Nanobody variants against a DUF2508 domain-containing protein

The target was a DUF2508 domain-containing protein from Bacillaceae.

Target sequence: MFFRRKNWLRNEFDQELIQQLEHLKRNWLDQQSLLERSLDPSEDAIVQTKLAEAKYFYLFKEAKKRKVKIKRP

Starting nanobody: QLQLVESGGGLVQAGGSMRLSCAASGFSHIDMMGWHRQAPGKQRELVAKIFGEGTEYDDSVKGRFTISRDNTKNTVYLQMNSLKVEDTAVYYCAAEGFYSLEFYDYWGQGTQVTVSS

In silico complex, binder last:
Amino acid sequence: MFFRRKNWLRNEFDQELIQQLEHLKRNWLDQQSLLERSLDPSEDAIVQTKLAEAKYFYLFKEAKKRKVKIKRP
Amino acid sequence: QLQLVESGGGLVQAGGSMRLSCAASGFSHIDMMGWHRQAPGKQRELVAKIFGEGTEYDDSVKGRFTISRDNTKNTVYLQMNSLKVEDTAVYYCAAEGFYSLEFYDYWGQGTQVTVSS
Repeated sequence: MFFRRKNWLRNEFDQELIQQLEHLKRNWLDQQSLLERSLDPSEDAIVQTKLAEAKYFYLFKEAKKRKVKIKRP
Repeated sequence: QLQLVESGGGLVQAGGSMRLSCAASGFSHIDMMGWHRQAPGKQRELVAKIFGEGTEYDDSVKGRFTISRDNTKNTVYLQMNSLKVEDTAVYYCAAEGFYSLEFYDYWGQGTQVTVSS
């Protein structure tokens, strides 16, 4: 059925988006953790952590607008 | 058990100020917290959100309302200044997030804010 193949393609796009979102969240939180443990963090480390945060929340908000369905493993 | 408890609502004169509080308990992780409002006969609308180091405001409240967070109490606040009659609504606290490949939304019971002329 083409209707099921069409749904599978949409589901694969949503799964890629969810995986990217997980990636961005982990990257942001890892950088934040390193920054919090640092005694004298560089300005570059602070900026990169803020950038990672911005990327995560941008994609989070876009995913919510699309009403992305979550596929459980 | 997960709970969002709003407080601080009530009656206030136009031009006045009010502070809402929302205490979150039982949550292991929250990405965004914020306030929405629903006036009689209208749809619920975003007022303000706080997430990480960032904030967002609806244009109608920008410059008058300020959202803030107390991480030690897991509590979010909405300071509302220069209140107008059109700000009258039930204000709902919301907690949103993405965890373990799932999106979640939680809502409080709401607190009434009434602005009299």

All structures and changes in binding described here were computed from modelled interfaces, not measured.

The replacement D31N, in the nanobody's CDR1, was predicted to be damaging, and the starting sequence remained the working design. D31 had formed a salt bridge with target K25 and a hydrogen bond to target Y56, while resting against the rings of Y56 and F57. The asparagine variant could not be placed reliably on the target. Since asparagine is nearly the same shape as aspartate, the loss of negative charge was the likeliest cause.

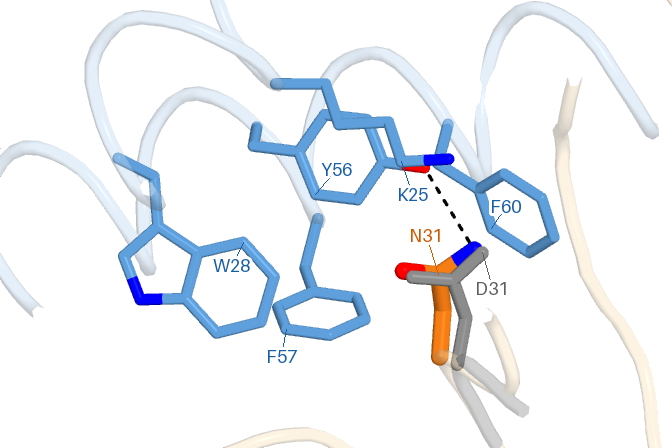
D31N near target K25, Y56 and F57, with the old side chain in gray, the new one in orange and target residues in blue. Throughout, dashed lines are the polar contacts of just the one model drawn; the text goes by what most predictions agree on, which may be fewer bonds.

E102V, in CDR3, was predicted to be tolerated, but brought no gain and was not kept. The glutamate had lain against target I70, a loop residue, whereas valine made no lasting contact. That interaction apparently contributed little.

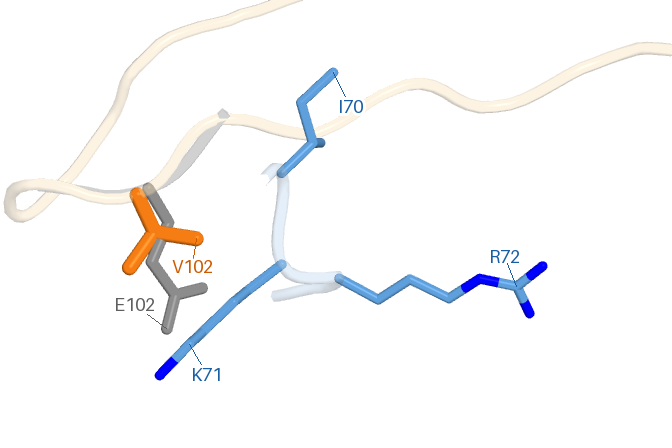
E102V beside target I70, K71 and R72.

F98N, also in CDR3, gave a far poorer predicted binder. The phenylalanine ring had sat among target I18, L21, E22 and F60, with a backbone hydrogen bond linking the residue to target K25. No dependable binding arrangement emerged with asparagine. A small polar amide probably could not stand in for a ring covering this largely hydrophobic helical surface.

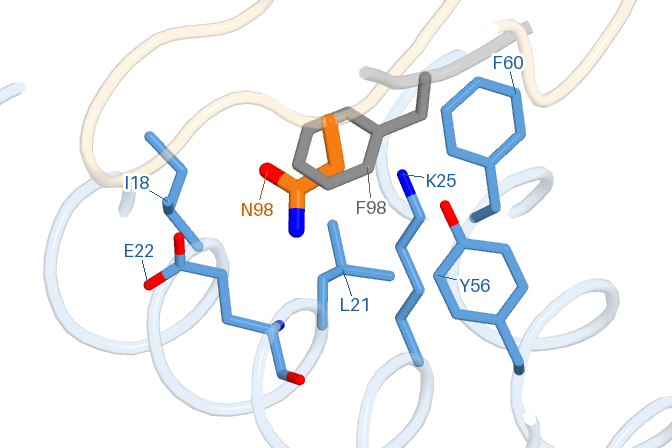
F98N with target I18, L21, E22, K25 and F60.

In CDR2, G54Y left predicted binding about the same and was not adopted. Glycine had only grazed target E53, and tyrosine did no more than brush target A54. Elsewhere, binder D31 lost its packing against target F57, and binder M32 against F57 and K61. There seemed to be room for the large ring, but little surface for it to use.

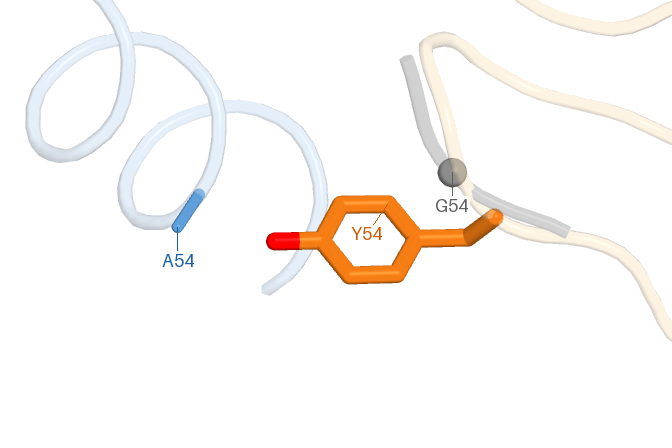
G54Y next to target A54.

The CDR2 replacement F51Y was predicted to be tolerated, and the working design kept its phenylalanine. Tyrosine preserved the contact with target F57 and added both packing and a hydrogen bond to target K61. The new bond may merely have repaid the cost of taking the hydroxyl and the lysine away from water.

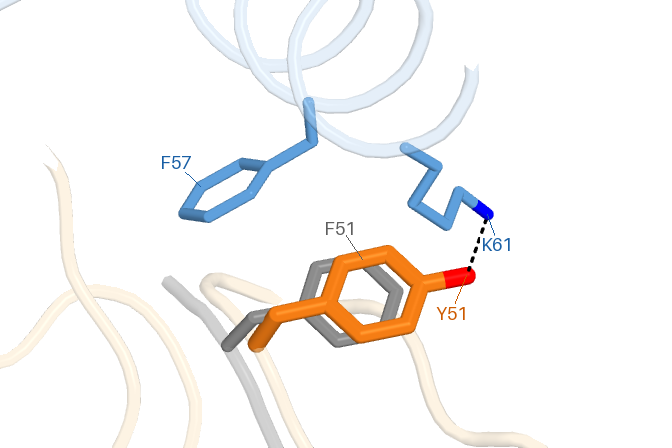
F51Y with target F57 and K61.

At the next position, G52A was predicted to be damaging. Glycine had made only glancing contact with target E53 and F57, yet the alanine variant yielded no trustworthy model of the complex. Such light contacts did not explain the result. The methyl group may have crowded the site, or the loop may have needed a backbone conformation that favors glycine.

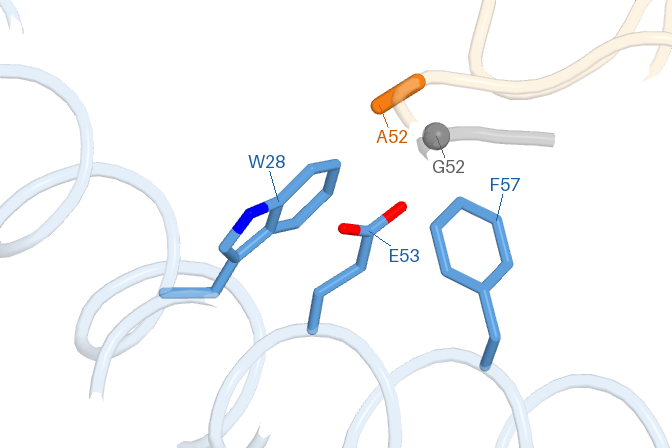
G52A near target W28, E53 and F57.

L101E, in CDR3, was neutral for predicted binding and was not carried forward. Like leucine, glutamate lay against target I18 and E22. It gained a backbone hydrogen bond to E22 but brought its negative charge close to that acidic residue, and the two effects may have cancelled.

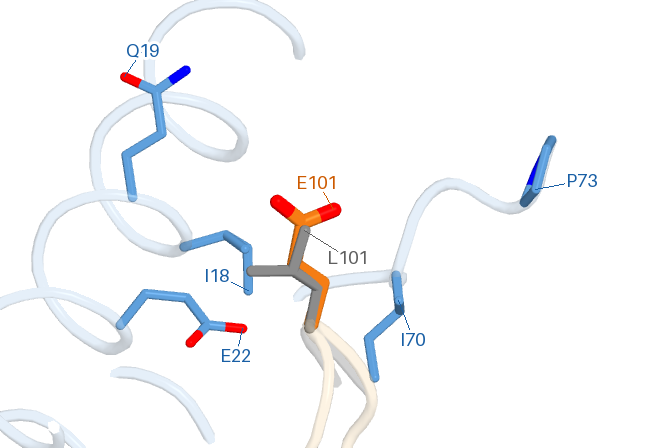
L101E with target I18, Q19 and E22.

The CDR2 pair E53T + G54N was predicted to be advantageous, and this variant became the working design. Binder E53 had made only a backbone hydrogen bond to the target's own E53. Threonine retained that bond, added another and packed against the target glutamate, while N54, like the glycine before it, scarcely reached the same residue. Exchanging an acid for a hydrogen-bond donor beside a carboxylate plausibly helped, although the shares of the two replacements could not be separated.

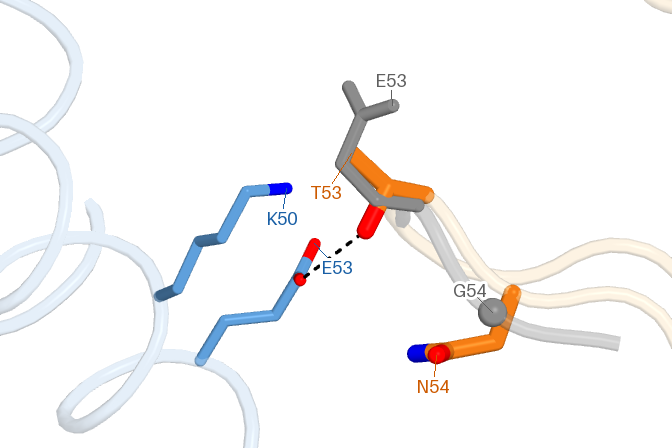
E53T + G54N near target K50 and E53.

E56R, in CDR2, made a poorer predicted binder than the new working design. The glutamate had formed a salt bridge with target K61, whereas arginine found no stable partner, and binder M32 and F51 also lost contact with that lysine. Reversing the charge probably turned an attraction into a repulsion.

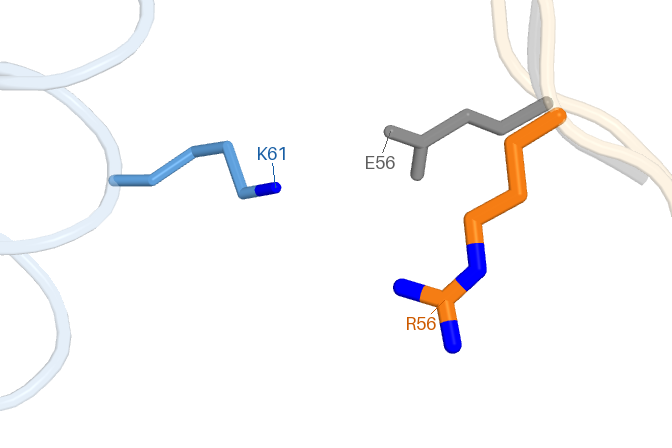
E56R beside target K61.

Y99R, in CDR3, gave a better predicted binder and joined the working design. Both side chains made only marginal contact with target K25. Elsewhere, binder N54 gained a hydrogen bond to target E53, while binder H29, D31 and M32 lost packing against target K25, F60 and K61, respectively. The contacts at position 99 offered no explanation, and the benefit may have been indirect.

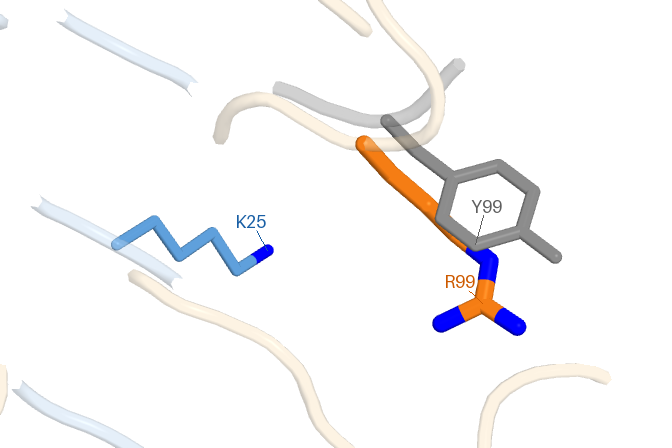
Y99R beside target K25.

T53Y + L101W, spanning CDR2 and CDR3, was predicted to be damaging. Tyrosine spread across target L35, T49, K50 and E53 and kept the backbone hydrogen bond, but lost threonine's additional bond to E53. Tryptophan covered target I18 and E22 as leucine had, adding a backbone hydrogen bond to E22, and binder E96 gained contact with target F60. The wider contact may not have made up for the lost bond or the added bulk, but neither replacement could be blamed alone.

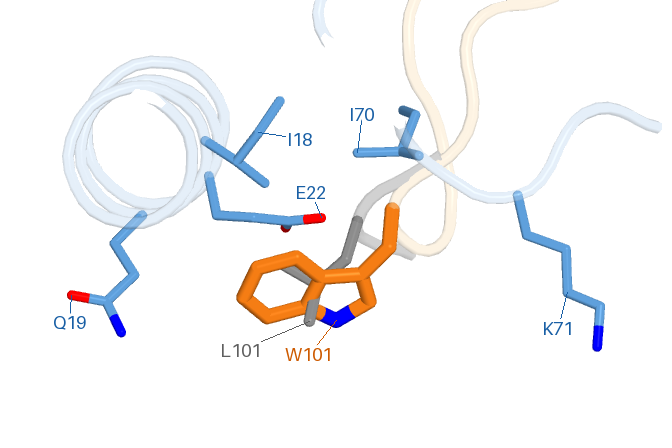
L101W with target I18, Q19, E22 and I70.

Back in CDR1, D31S produced a poorer predicted binder. Serine preserved the hydrogen bond to target Y56 and the packing against Y56 and F57, but could not form the salt bridge with target K25. Together with D31N, this suggested that a neutral polar group was insufficient here and that the charge itself mattered.

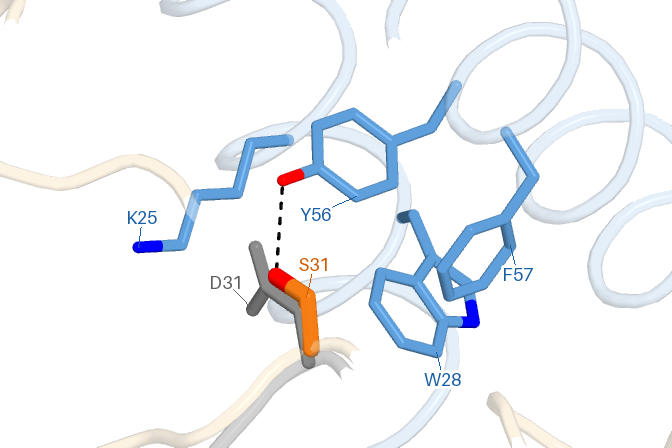
D31S with target K25, W28, Y56 and F57.

The CDR3 replacement F103Y was predicted to be damaging. Phenylalanine had nestled among target I18, L21, F60, A63, K64 and I70. Tyrosine lay against target K64 and K67 instead, and the nanobody shifted on the target, altering contacts in all three CDRs. The hydrophobic pocket probably could not accommodate a hydroxyl, which is costly to bury without a partner.

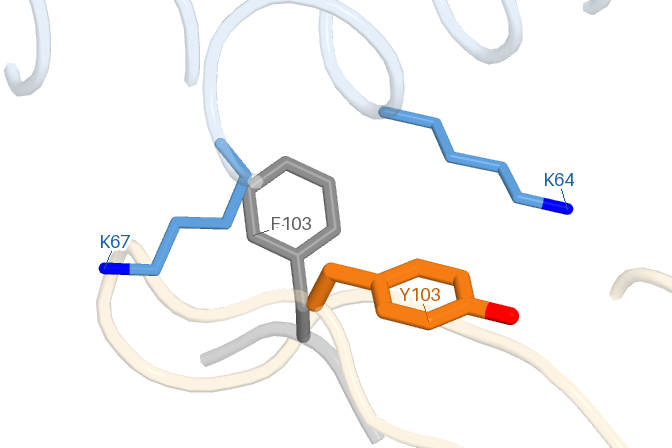
F103Y near target K64 and K67, with the old binder superimposed on the new pose.

F98Y likewise gave a poorer predicted binder. Here the ring kept its contacts with target I18, L21, E22 and F60, the backbone bond to K25 survived, and a hydrogen bond to E22 appeared. Binder L101 lost its packing against target E22, although binder D31, M32 and D105 gained contacts. These changes did not clearly account for the outcome, but the hydroxyl may have cost more in this nonpolar setting than its bond returned.

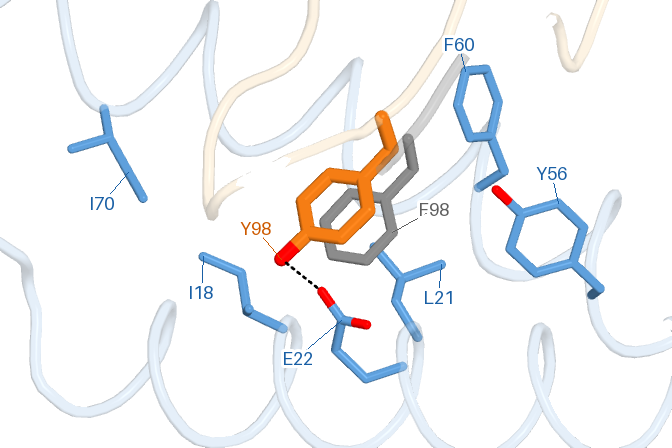
F98Y among target I18, L21, E22 and F60.

E96M, in CDR3, was predicted to be damaging. The glutamate's salt bridge with target K64 disappeared, and methionine only skimmed F60 and K64. Among other rearrangements, binder D105 paired with target K64 and binder H29 engaged target K25, while binder M32 and N54 lost contacts. The new interactions apparently did not compensate for removing the acid.

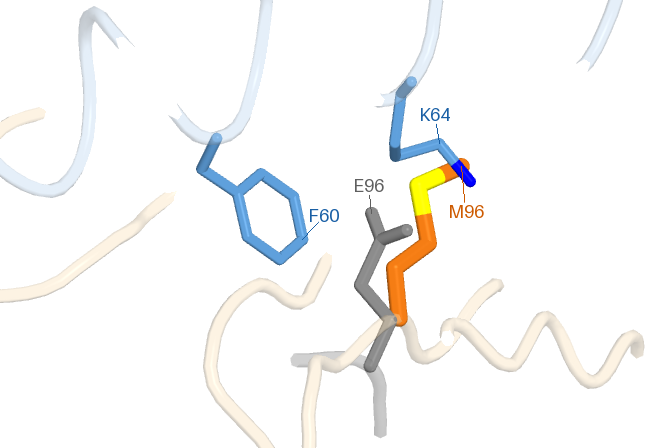
E96M near target F60 and K64.

M32I, in CDR1, was predicted to be advantageous and was taken into the working design. Isoleucine lay against target F57 and F60 just as methionine had, and binder D105 gained a salt bridge with target K64. That bridge had also appeared in poorer variants, so it was unlikely to be the whole explanation. The stiffer, branched side chain may have fitted the aromatic surface with less loss of flexibility.

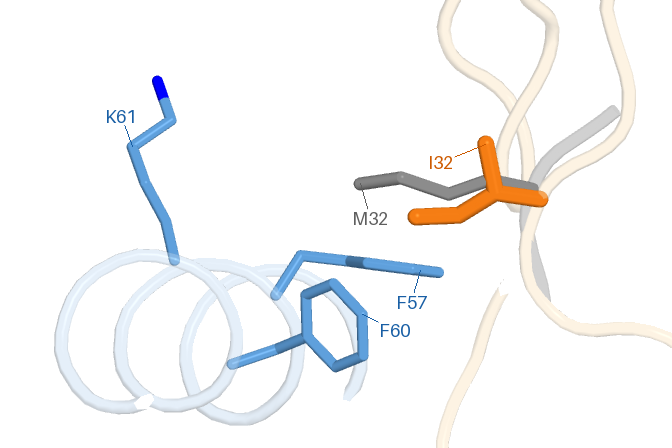
M32I with target F57, F60 and K61.

D31F + L101G, in CDR1 and CDR3, was predicted to be severely damaging. Phenylalanine contacted target W28, Y56, F57 and F60, but gave up the salt bridge to K25 and the hydrogen bond to Y56. Glycine made a backbone hydrogen bond to target E22 but lacked leucine's packing against I18 and E22, and binder H29 lost contact with target W28. The earlier variants at position 31 suggested that the missing charge contributed, although the effect of the glycine was not isolated.

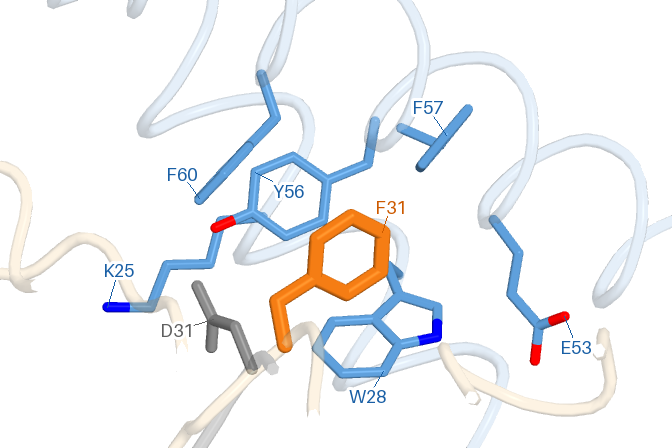
D31F among target K25, W28, Y56, F57 and F60.

In CDR2, T53N yielded a poorer predicted binder. Asparagine maintained the hydrogen bonding to target E53 but no longer packed against it, and binder D31 lost contact with target F57. Threonine's compact, branched shape therefore seemed to matter alongside its ability to donate a hydrogen bond.

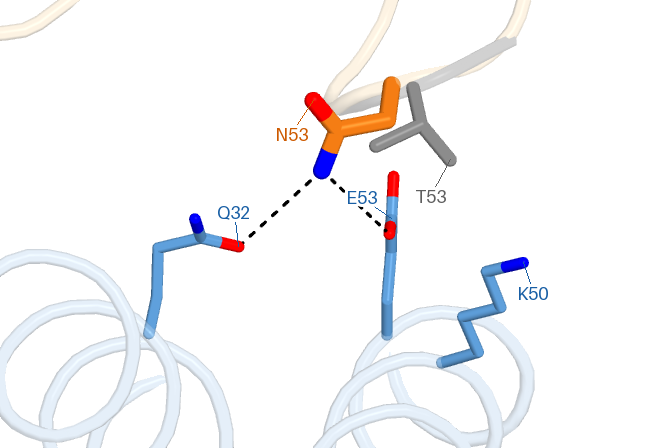
T53N near target Q32, K50 and E53.

The best design overall carried M32I + E53T + G54N + Y99R. It was a far better predicted binder than the starting nanobody, and its interface was modelled with moderate confidence.

Final nanobody: QLQLVESGGGLVQAGGSMRLSCAASGFSHIDIMGWHRQAPGKQRELVAKIFGTNTEYDDSVKGRFTISRDNTKNTVYLQMNSLKVEDTAVYYCAAEGFRSLEFYDYWGQGTQVTVSS

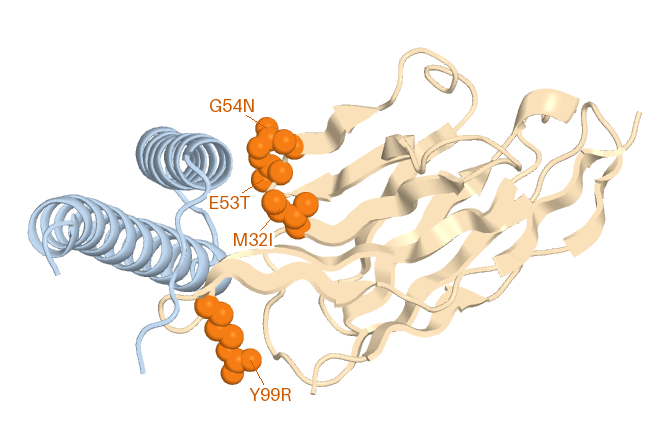
The whole final complex, with the target in pale blue, the binder in pale orange and the side chains that differ from the start as orange spheres.

Against this target, the predictions favored a hydrophobic core flanked by acidic side chains. Binder F98 and F103 covered the patch around target I18, L21 and F60, while binder I32 lay against target F57 and F60, and either phenylalanine or tyrosine served at binder position 51. Binder D31 and E96 paired with target K25 and K64. Glutamate was also preferred to arginine at binder position 56, near target K61, although that salt bridge was absent from the final model. Target E53 was best met by the small hydrogen-bond donors T53 and N54, and arginine was favored over tyrosine at binder position 99 for reasons that remained unclear.

Binder positions 101 and 102 allowed some latitude. Elsewhere, the predictions argued against neutralizing or reversing the acids that faced the target's lysines, putting polar groups at binder positions 98 and 103, or enlarging binder G52. Larger aromatic side chains brought no predicted gain, even where they reached more of the target.